# Maturing a Two-Helix Minibinder Against a VOC Domain, One Mutant at a Time

The target is a VOC domain-containing protein, a member of a fold family best known for metal-dependent enzymes. The binder is a minibinder of 69 residues.

Target sequence: MPGIHHLELWVRDAGAAEPAWSWLLGRLGFVLDQVWPEGRSWSCGGAYLTLTESPNLSGDTHDRRRPGLNHVAFHGGTPDDVDVLMVEATEHGWTPLYADRYPRAGGPAHYAGWLEDVDGFKVEVVASGGAR

Starting binder sequence: GLSPVEQAIKQALIKKLESTKAQIVRYKRVIKIVKKRKMPKSVLRQAKRSLKDAKRKRKILKRLLKRYR

Predicted complex (target, then binder):
């Protein structure tokens, strides 16, 4: 089956990062299905996302302005689902971005919310349909 | 009349006011959804706080715009 097999993100402290990511990924239909001291993994639809403490980590936080990962985008359901998620996220370790352009920060045909965690990872939650 | 700089400031404030009005409409809808879905009280309180903050921003923007009449 074509598609992304998995995504691996390196963090300083997987245990500290887990509550925010478990909340987000759970709301988006992922299941936490692997836990070990240095990592966590969540699966959805045959793909998975892993947070891991790598011994090769060269810094404490992610700098998304360097060449590499700028953000990860997830399907977020309807525009109403995205609106509710964006309000709820502030209680779960996520900081909304681009509030002055919400929900069209990604363009006029694109209904999405943008969130940043304490490690500097940016995520996008994209509504189906885009209208509203 | 207004200087070119003052006109640019006025137009930016109008844009922010319209965006803030849209935000108020969205938060009101979120509150209805949160109640209908019976989500935790903390989420309802956060949505109500967000609405209150947006209404305060609208009031400030309206006051600022009166200065550019």
């Amino acid at each position: 089956m074509p598609g992304i097999h998995h995504l691996e993100l390196w963090v300083r402290d997987a245990g500290a990062a887990e509550p925010a990511w478990s909340w987000l990924l759970g709301r988006l239909g992922f299941v936490l299905d692997q836990v070990w001291p240095e990592g966590r993994s969540w699966s959805c639809g045959g793909a998975y996302l892993t947070l891991t403490e790598s011994p090769n980590l060269s810094g404490d936080t992610h700098d998304r302005r360097r060449p590499g990962l700028n953000h990860v985008a997830f399907h977020g359901g309807t525009p109403d689902d995205v609106d509710v998620l964006m309000v709820e996220a502030t209680e779960h370790g996520w900081t909304p971005l681009y509030a002055d352009r919400y929900p069209r920060a990604g363009g006029p045909a694109h209904y999405a919310g943008w969130l940043e965690d304490v490690d500097g990872f940016k995520v996008e939650v994209v509504a189906s349909g885009g209208a509203r | 009349g207004l200087s070119p700089v003052e006109q640019a400031i006025k137009q930016a404030l109008i844009k922010k006011l319209e965006s803030t009005k849209a935000q108020i409409v969205r938060y009101k809808r979120v509150i209805k959804i949160v109640k209908k879905r019976k989500m935790p009280k903390s989420v309802l309180r956060q949505a109500k706080r967000s609405l209150k903050d947006a209404k305060r921003k609208r009031k400030i923007l309206k006051r600022l715009l009166k200065r550019y009449r």

All structures and binding effects here are computed, not measured, and any of them could be wrong.

## The site and the starting contacts

The binder faces one target helix, running from D80 to E91, and the nearby loops that hold A99, D100, Y102, P103 and Y111. The helix is rich in acids (D80, D81, D83, E88, E91), with V84 and V87 forming greasy patches among them.

In the starting design, helix 1 of the binder supplies most of the contacts. V30 and I33 cover the target's valines, R37 forms a salt bridge with the target's D81, and R26 reaches the target's Y102. Helix 2 adds V43 against the target's E88 and Q46 against its V87. Each mutant below is built on the best design so far, beginning with this one.

## Y27L, R29Y and M39Y

Three binder residues change together. On helix 1, Y27 lies against the target's V87, and R29 sits beside the target's R132, a like charge. In the loop between the helices, M39 touches the target's V84.

The interface with the target after Y27L, R29Y and M39Y is plausibly less stable, so the starting design stays. The model settles on no reliable placement for the mutant, leaving no new contacts to read. One possible factor is that leucine offers V87 less surface than tyrosine, but the three substitutions can't be separated.

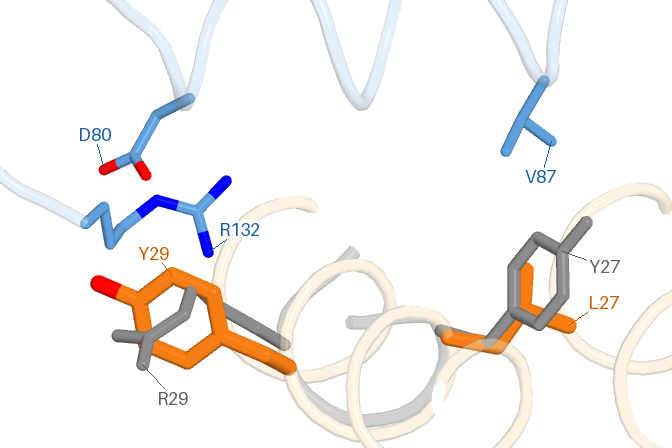
Y27L and R29Y near the target's D80, V87 and R132, with the old side chains in gray, the new ones in orange and the target's residues in blue. Each close-up shows one of several predicted models, with close polar atoms joined by dashes; some don't hold up in repeat predictions, and the text doesn't count them.

## A22G, R26L and K36R

All three positions are on helix 1. R26 hydrogen-bonds to the backbone of the target's Y102 and lies against its ring, while A22 and K36 have no steady partner on the target.

If the binder is edited by A22G, R26L and K36R, it is predicted to bind the target more strongly. All three substitutions are carried forward. L26 now nestles among the target's D83, V87 and Y102, and R36 forms a salt bridge with its D80. On helix 2, R49 gains a salt bridge with the target's E91. Added greasy contact and better charge pairing probably both help, though their shares are unknown.

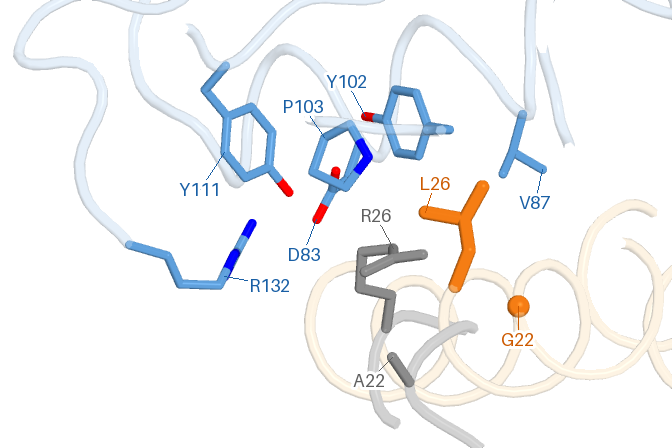
R26L and A22G beside the target's D83, V87 and Y102.

## L26K, R29H and V30A

This mutant alters three neighbors on helix 1. L26 contacts the target's D83, V87 and Y102. R29 now pairs with D83, though it is still close to R132, and V30 covers D83, V84 and V87.

The L26K, R29H and V30A variant is predicted to engage the target far less strongly than the best design so far, which is kept. No dependable interface emerges from the model. V30A trims a side chain that touches both valines, and L26K puts a charge where a greasy residue was; either could contribute, as could R29H.

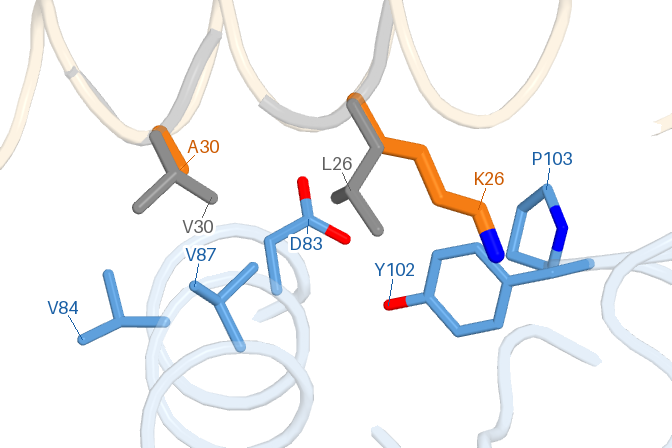
L26K and V30A, laid onto the earlier design's pose, near the target's V84, V87 and Y102.

## L26S

Here L26 changes alone, swapping a greasy side chain that touches the target's D83, V87 and Y102 for a small polar one.

The interface with the target after L26S is plausibly less stable, and L26 stays. The binder shifts in the model, and S26 makes only slight contact with the target's D83, Y111 and R132. Q23 picks up hydrogen bonds to the backbone of A99 and Y102, but R36 loses its salt bridge with D80 and V30 loses V87. Serine is probably too short and too polar to replace leucine's contact here.

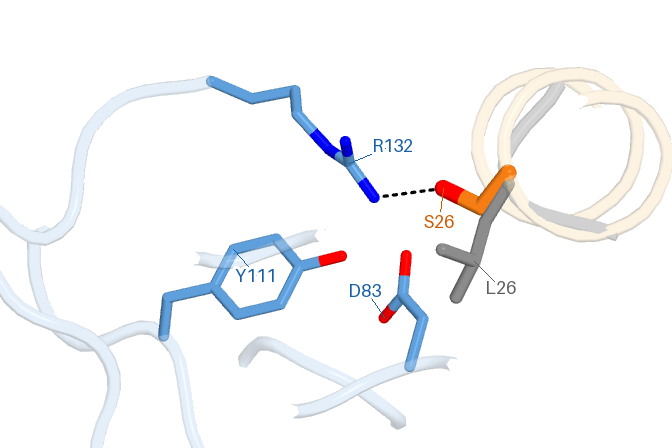
L26S near the target's D83, Y111 and R132, with the old binder laid onto the new pose.

## A47Q

A47 is on helix 2, a small residue that just grazes the target's V87. Glutamine is longer and polar.

If the binder is edited by A47Q, it is predicted to bind the target less strongly, so alanine remains. Q47 does make fuller contact with V87, yet M39 loses V84 and V43 loses E88. The likely reason is size: the longer side chain seems to gain its own contact at its neighbors' expense.

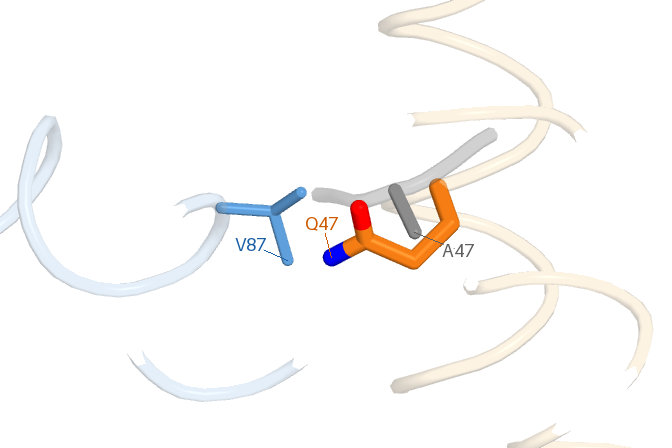
A47Q beside the target's V87.

## L26R, R36K, Q46K and S50M

Two helix 1 positions return to their starting chemistry: L26, which touches the target's D83, V87 and Y102, and R36, which pairs with D80. On helix 2, Q46 hydrogen-bonds to T90 and to the backbone of V87 and also touches E91, while S50 has no steady contact.

The L26R, R36K, Q46K and S50M variant is predicted to engage the target less strongly than the best design so far, and none of the four is kept. R26 regains its hydrogen bond to the backbone of Y102, and M50 reaches V87. However, K36 finds no steady partner, and R49 loses its salt bridge with E91. The lost charge pairs may explain part of the result.

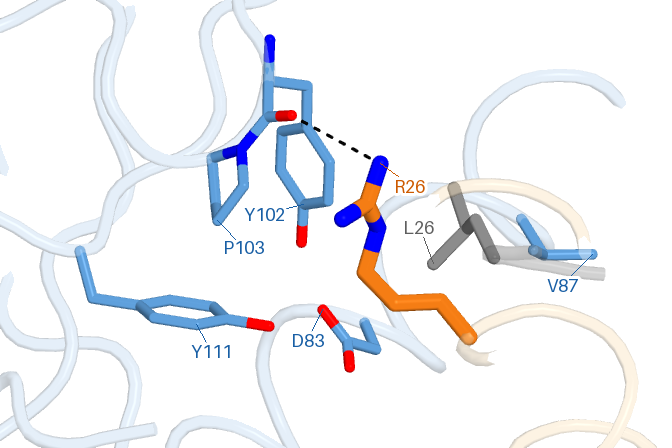
L26R near the target's D83, V87 and Y102.

## Q46L

Q46 is tested alone. It hydrogen-bonds to the target's T90 and to the backbone of V87, and lies against E91; leucine can't make those hydrogen bonds.

The interface with the target after Q46L is plausibly more stable, and L46 is carried forward. It rests against V87 and E91. Greasy contact with V87 seems to be worth more here than the hydrogen bonds it replaces.

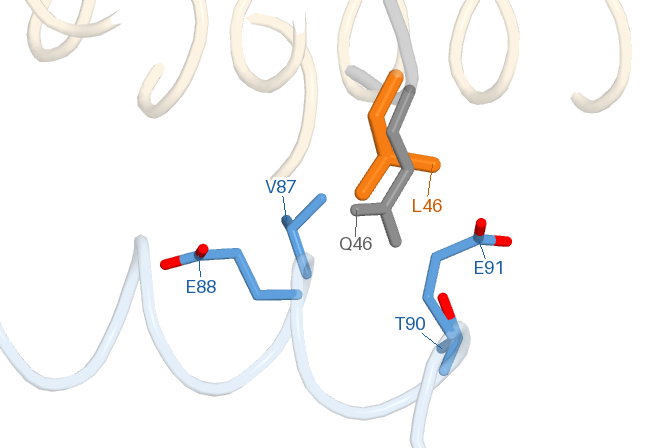
Q46L against the target's V87, T90 and E91.

## E18A, M39L, V43I and S50L

Four positions change. E18, on helix 1, makes marginal contact with the target's D100. M39, in the loop, touches V84; V43, on helix 2, touches E88; and S50, farther along that helix, has no steady partner.

If the binder is edited by E18A, M39L, V43I and S50L, it is predicted to bind the target more strongly. All four are carried forward. L39 keeps V84, I43 now covers V84 as well as E88, and L50 lightly meets V87 and T90. More greasy surface near the valines is a plausible reason, and removing the negative charge of E18 near D100 may also help. Nothing here isolates any one of the four.

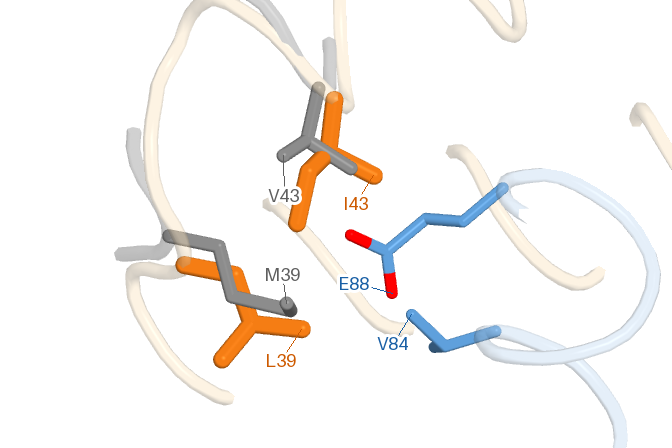
V43I and M39L around the target's V84 and E88.

## A47Q, on the new background

The same substitution returns, now with L39, I43 and L46 around it. A47 still only brushes the target's V87.

The A47Q variant is predicted to engage the target far less strongly than the best design so far, so A47 stays. Q47 itself gains nothing over alanine. Meanwhile L39 and I43 both lose V84, and I33 loses D83. As before, the longer side chain probably disturbs the fit around it.

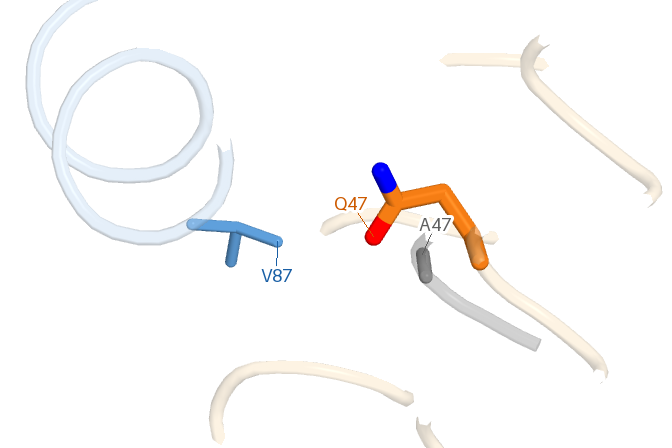
A47Q beside the target's V87, in the updated binder.

## L26M, R29F and L39F

L26 contacts the target's D83, V87 and Y102. R29 forms a salt bridge with D83 and a hydrogen bond with Y111. L39, in the loop, lies against V84.

The interface with the target after L26M, R29F and L39F is plausibly far less stable, and the best design so far is unchanged. The mutant has no trustworthy predicted pose. Phenylalanine can't form R29's salt bridge, which is one likely cost, but the other two substitutions may matter as well.

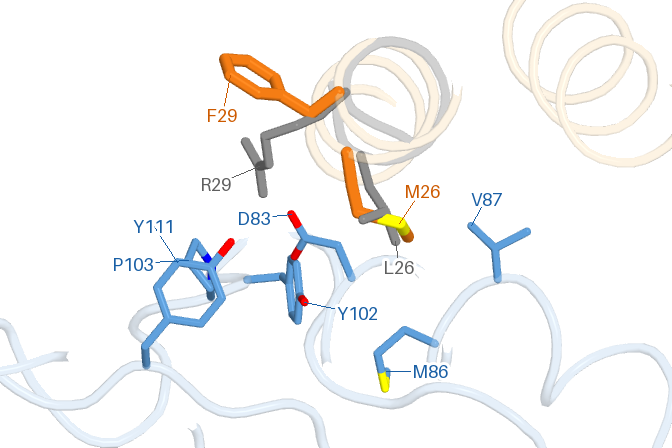
R29F and L26M, laid onto the earlier design's pose, near the target's D83, V87, Y102 and Y111.

## S19T

S19 is near the start of the binding stretch of helix 1, lightly touching the target's A99 and D100. Threonine keeps the hydroxyl and adds a methyl group.

If the binder is edited by S19T, it is predicted to bind the target about as strongly as before, and serine is retained. T19 has the same light contacts, which fits so mild a change.

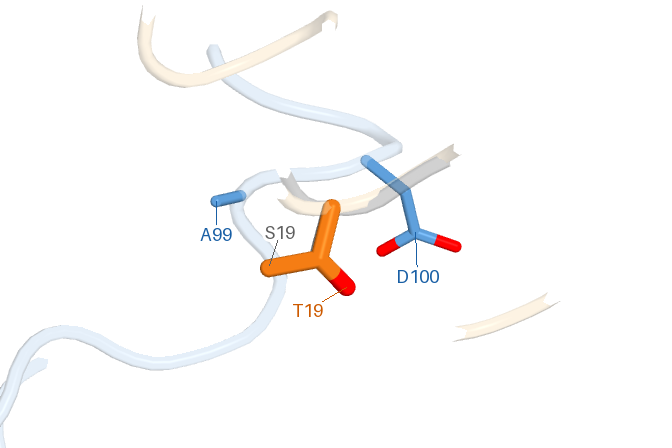
S19T near the target's A99 and D100.

## R37M

R37, toward the end of helix 1, forms a salt bridge with the target's D81. Methionine is also long, but uncharged.

The R37M variant is predicted to engage the target far less strongly than the best design so far, so R37 stays. M37 only grazes D80, and R29 loses its hydrogen bond with Y111. Losing a positive charge beside so many acids is the likely cause.

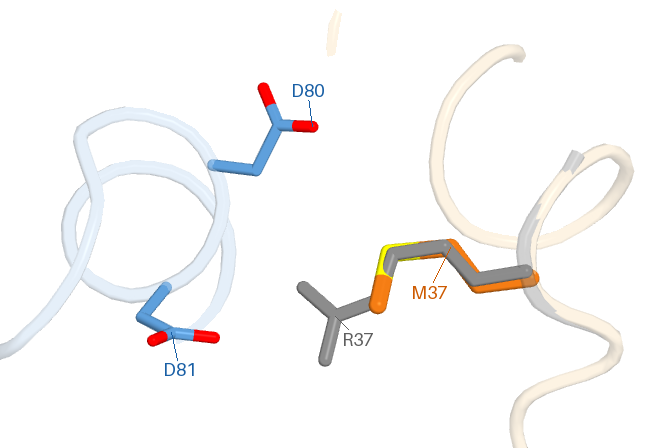
R37M beside the target's D80 and D81.

## I33V, R36H and R37T

I33 covers the target's D80, D83 and V84, while R36 and R37 form salt bridges with D80 and D81.

The interface with the target after I33V, R36H and R37T is plausibly far less stable, and none is adopted. V33 keeps only D80, and neither H36 nor T37 finds a steady partner. The loss of both salt bridges probably weighs heavily, with the smaller valine possibly adding to it.

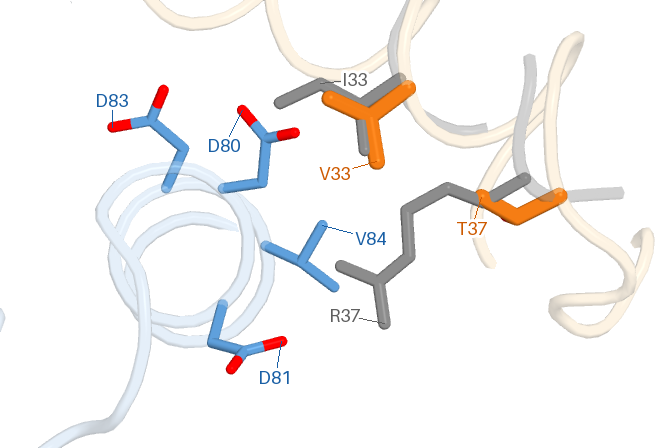
I33V and R37T near the target's D80, D81 and V84.

## L26R, V30A, R36H and A47V

L26 and V30 cover the target's D83 and V87, with L26 also touching Y102 and V30 touching V84. R36 pairs with D80, and A47 grazes V87.

If the binder is edited by L26R, V30A, R36H and A47V, it is predicted to bind the target far less strongly, so all four are dropped. The model gives no reliable interface. Less greasy contact from position 30 and a weakened charge pair at 36 are plausible contributors, but the mixture hides their shares.

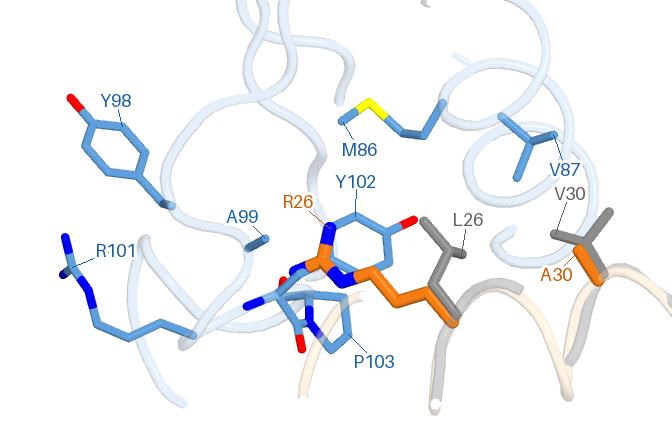
L26R and V30A, laid onto the earlier design's pose, near the target's V87, A99 and Y102.

## G22F

G22, on helix 1, has only slight contact with the target's A99. Phenylalanine is far larger.

The G22F variant is predicted to engage the target less strongly than the best design so far, and glycine stays. F22 reaches D100 and S19 gains A99, but I33 loses D83. The bulky ring probably fits poorly in this close stretch.

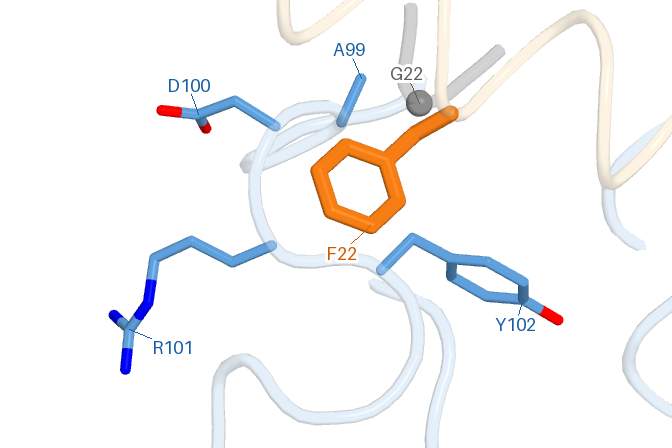
G22F near the target's A99, D100 and Y102.

## I43W

I43, on helix 2, lies against the target's V84 and E88. Tryptophan is greasy too, but much bulkier.

The interface with the target after I43W is plausibly far less stable, and isoleucine remains. W43 touches the same two residues, while R29 loses its hydrogen bond with Y111. The contacts alone don't account for so large a drop; excess bulk is a reasonable guess.

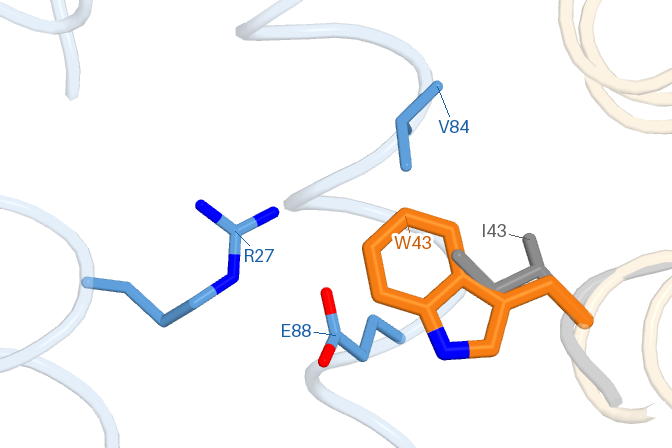
I43W against the target's V84 and E88.

## L46T

L46 rests on the target's V87 and E91. Threonine is smaller and carries a hydroxyl.

If the binder is edited by L46T, it is predicted to bind the target about as strongly as before, so L46 is kept. T46 still touches both residues, although L26 loses V87 and I33 loses D83. The retained contacts at position 46 may offset those losses.

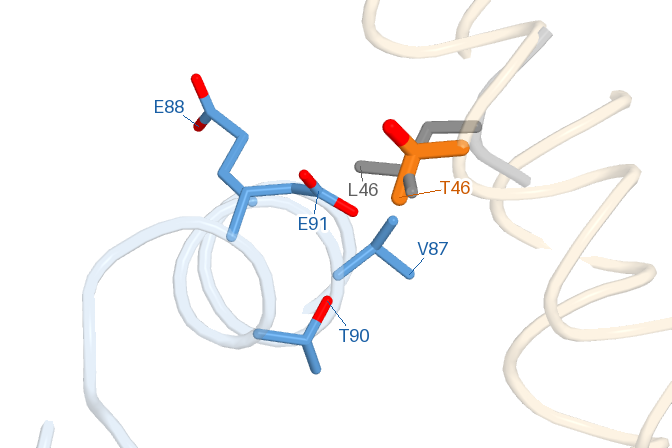
L46T beside the target's V87, T90 and E91.

## The final design

The best design overall is the one that joins A22G, R26L and K36R with Q46L and then E18A, M39L, V43I and S50L. Its predicted binding is far stronger than the starting design's.

Final binder sequence: GLSPVEQAIKQALIKKLASTKGQIVLYKRVIKIVKRRKLPKSILRLAKRLLKDAKRKRKILKRLLKRYR

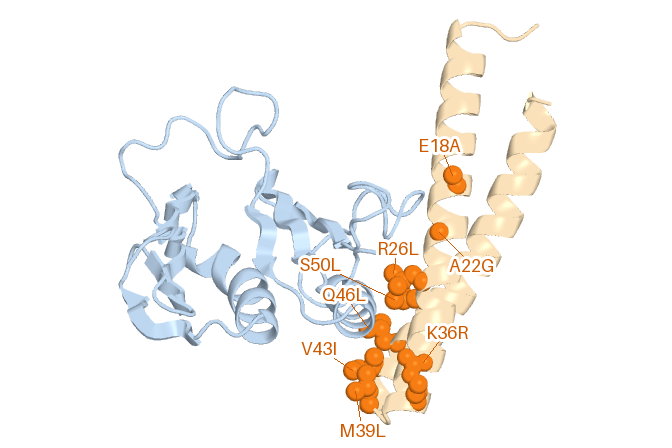
The whole final complex, with the target in pale blue, the binder in pale orange and the side chains that differ from the start as orange spheres.

## What this target wants from a binder

The predictions favor a greasy core flanked by positive charge. At position 26, leucine suits the pocket formed by the target's D83, V87 and Y102; serine alone is worse, and lysine, arginine and methionine appear only in losing combinations. V30 and I33 support the same core, though their smaller replacements were never tested alone.

Around that core, the acidic helix favors arginines. R37, opposite D81, has the clearest support, because losing it alone is predicted to be very costly. R29, R36 and R49 pair with D83, D80 and E91, but the evidence for them comes from mixed mutants.

On helix 2, fit matters as much as greasiness. Position 46 accepts leucine or threonine about equally, and leucine is predicted to beat glutamine. Position 43 suits isoleucine but not tryptophan. Position 47 should stay small, since glutamine fails there on two backgrounds, and glycine at 22 is preferred to phenylalanine. In the loop, leucine at 39 belongs to a winning set, while the aromatic replacements appear only in losing ones.

The main things to avoid, then, are bulk at tight positions, polar replacements for L26, and the loss of positive charge facing the target's acids.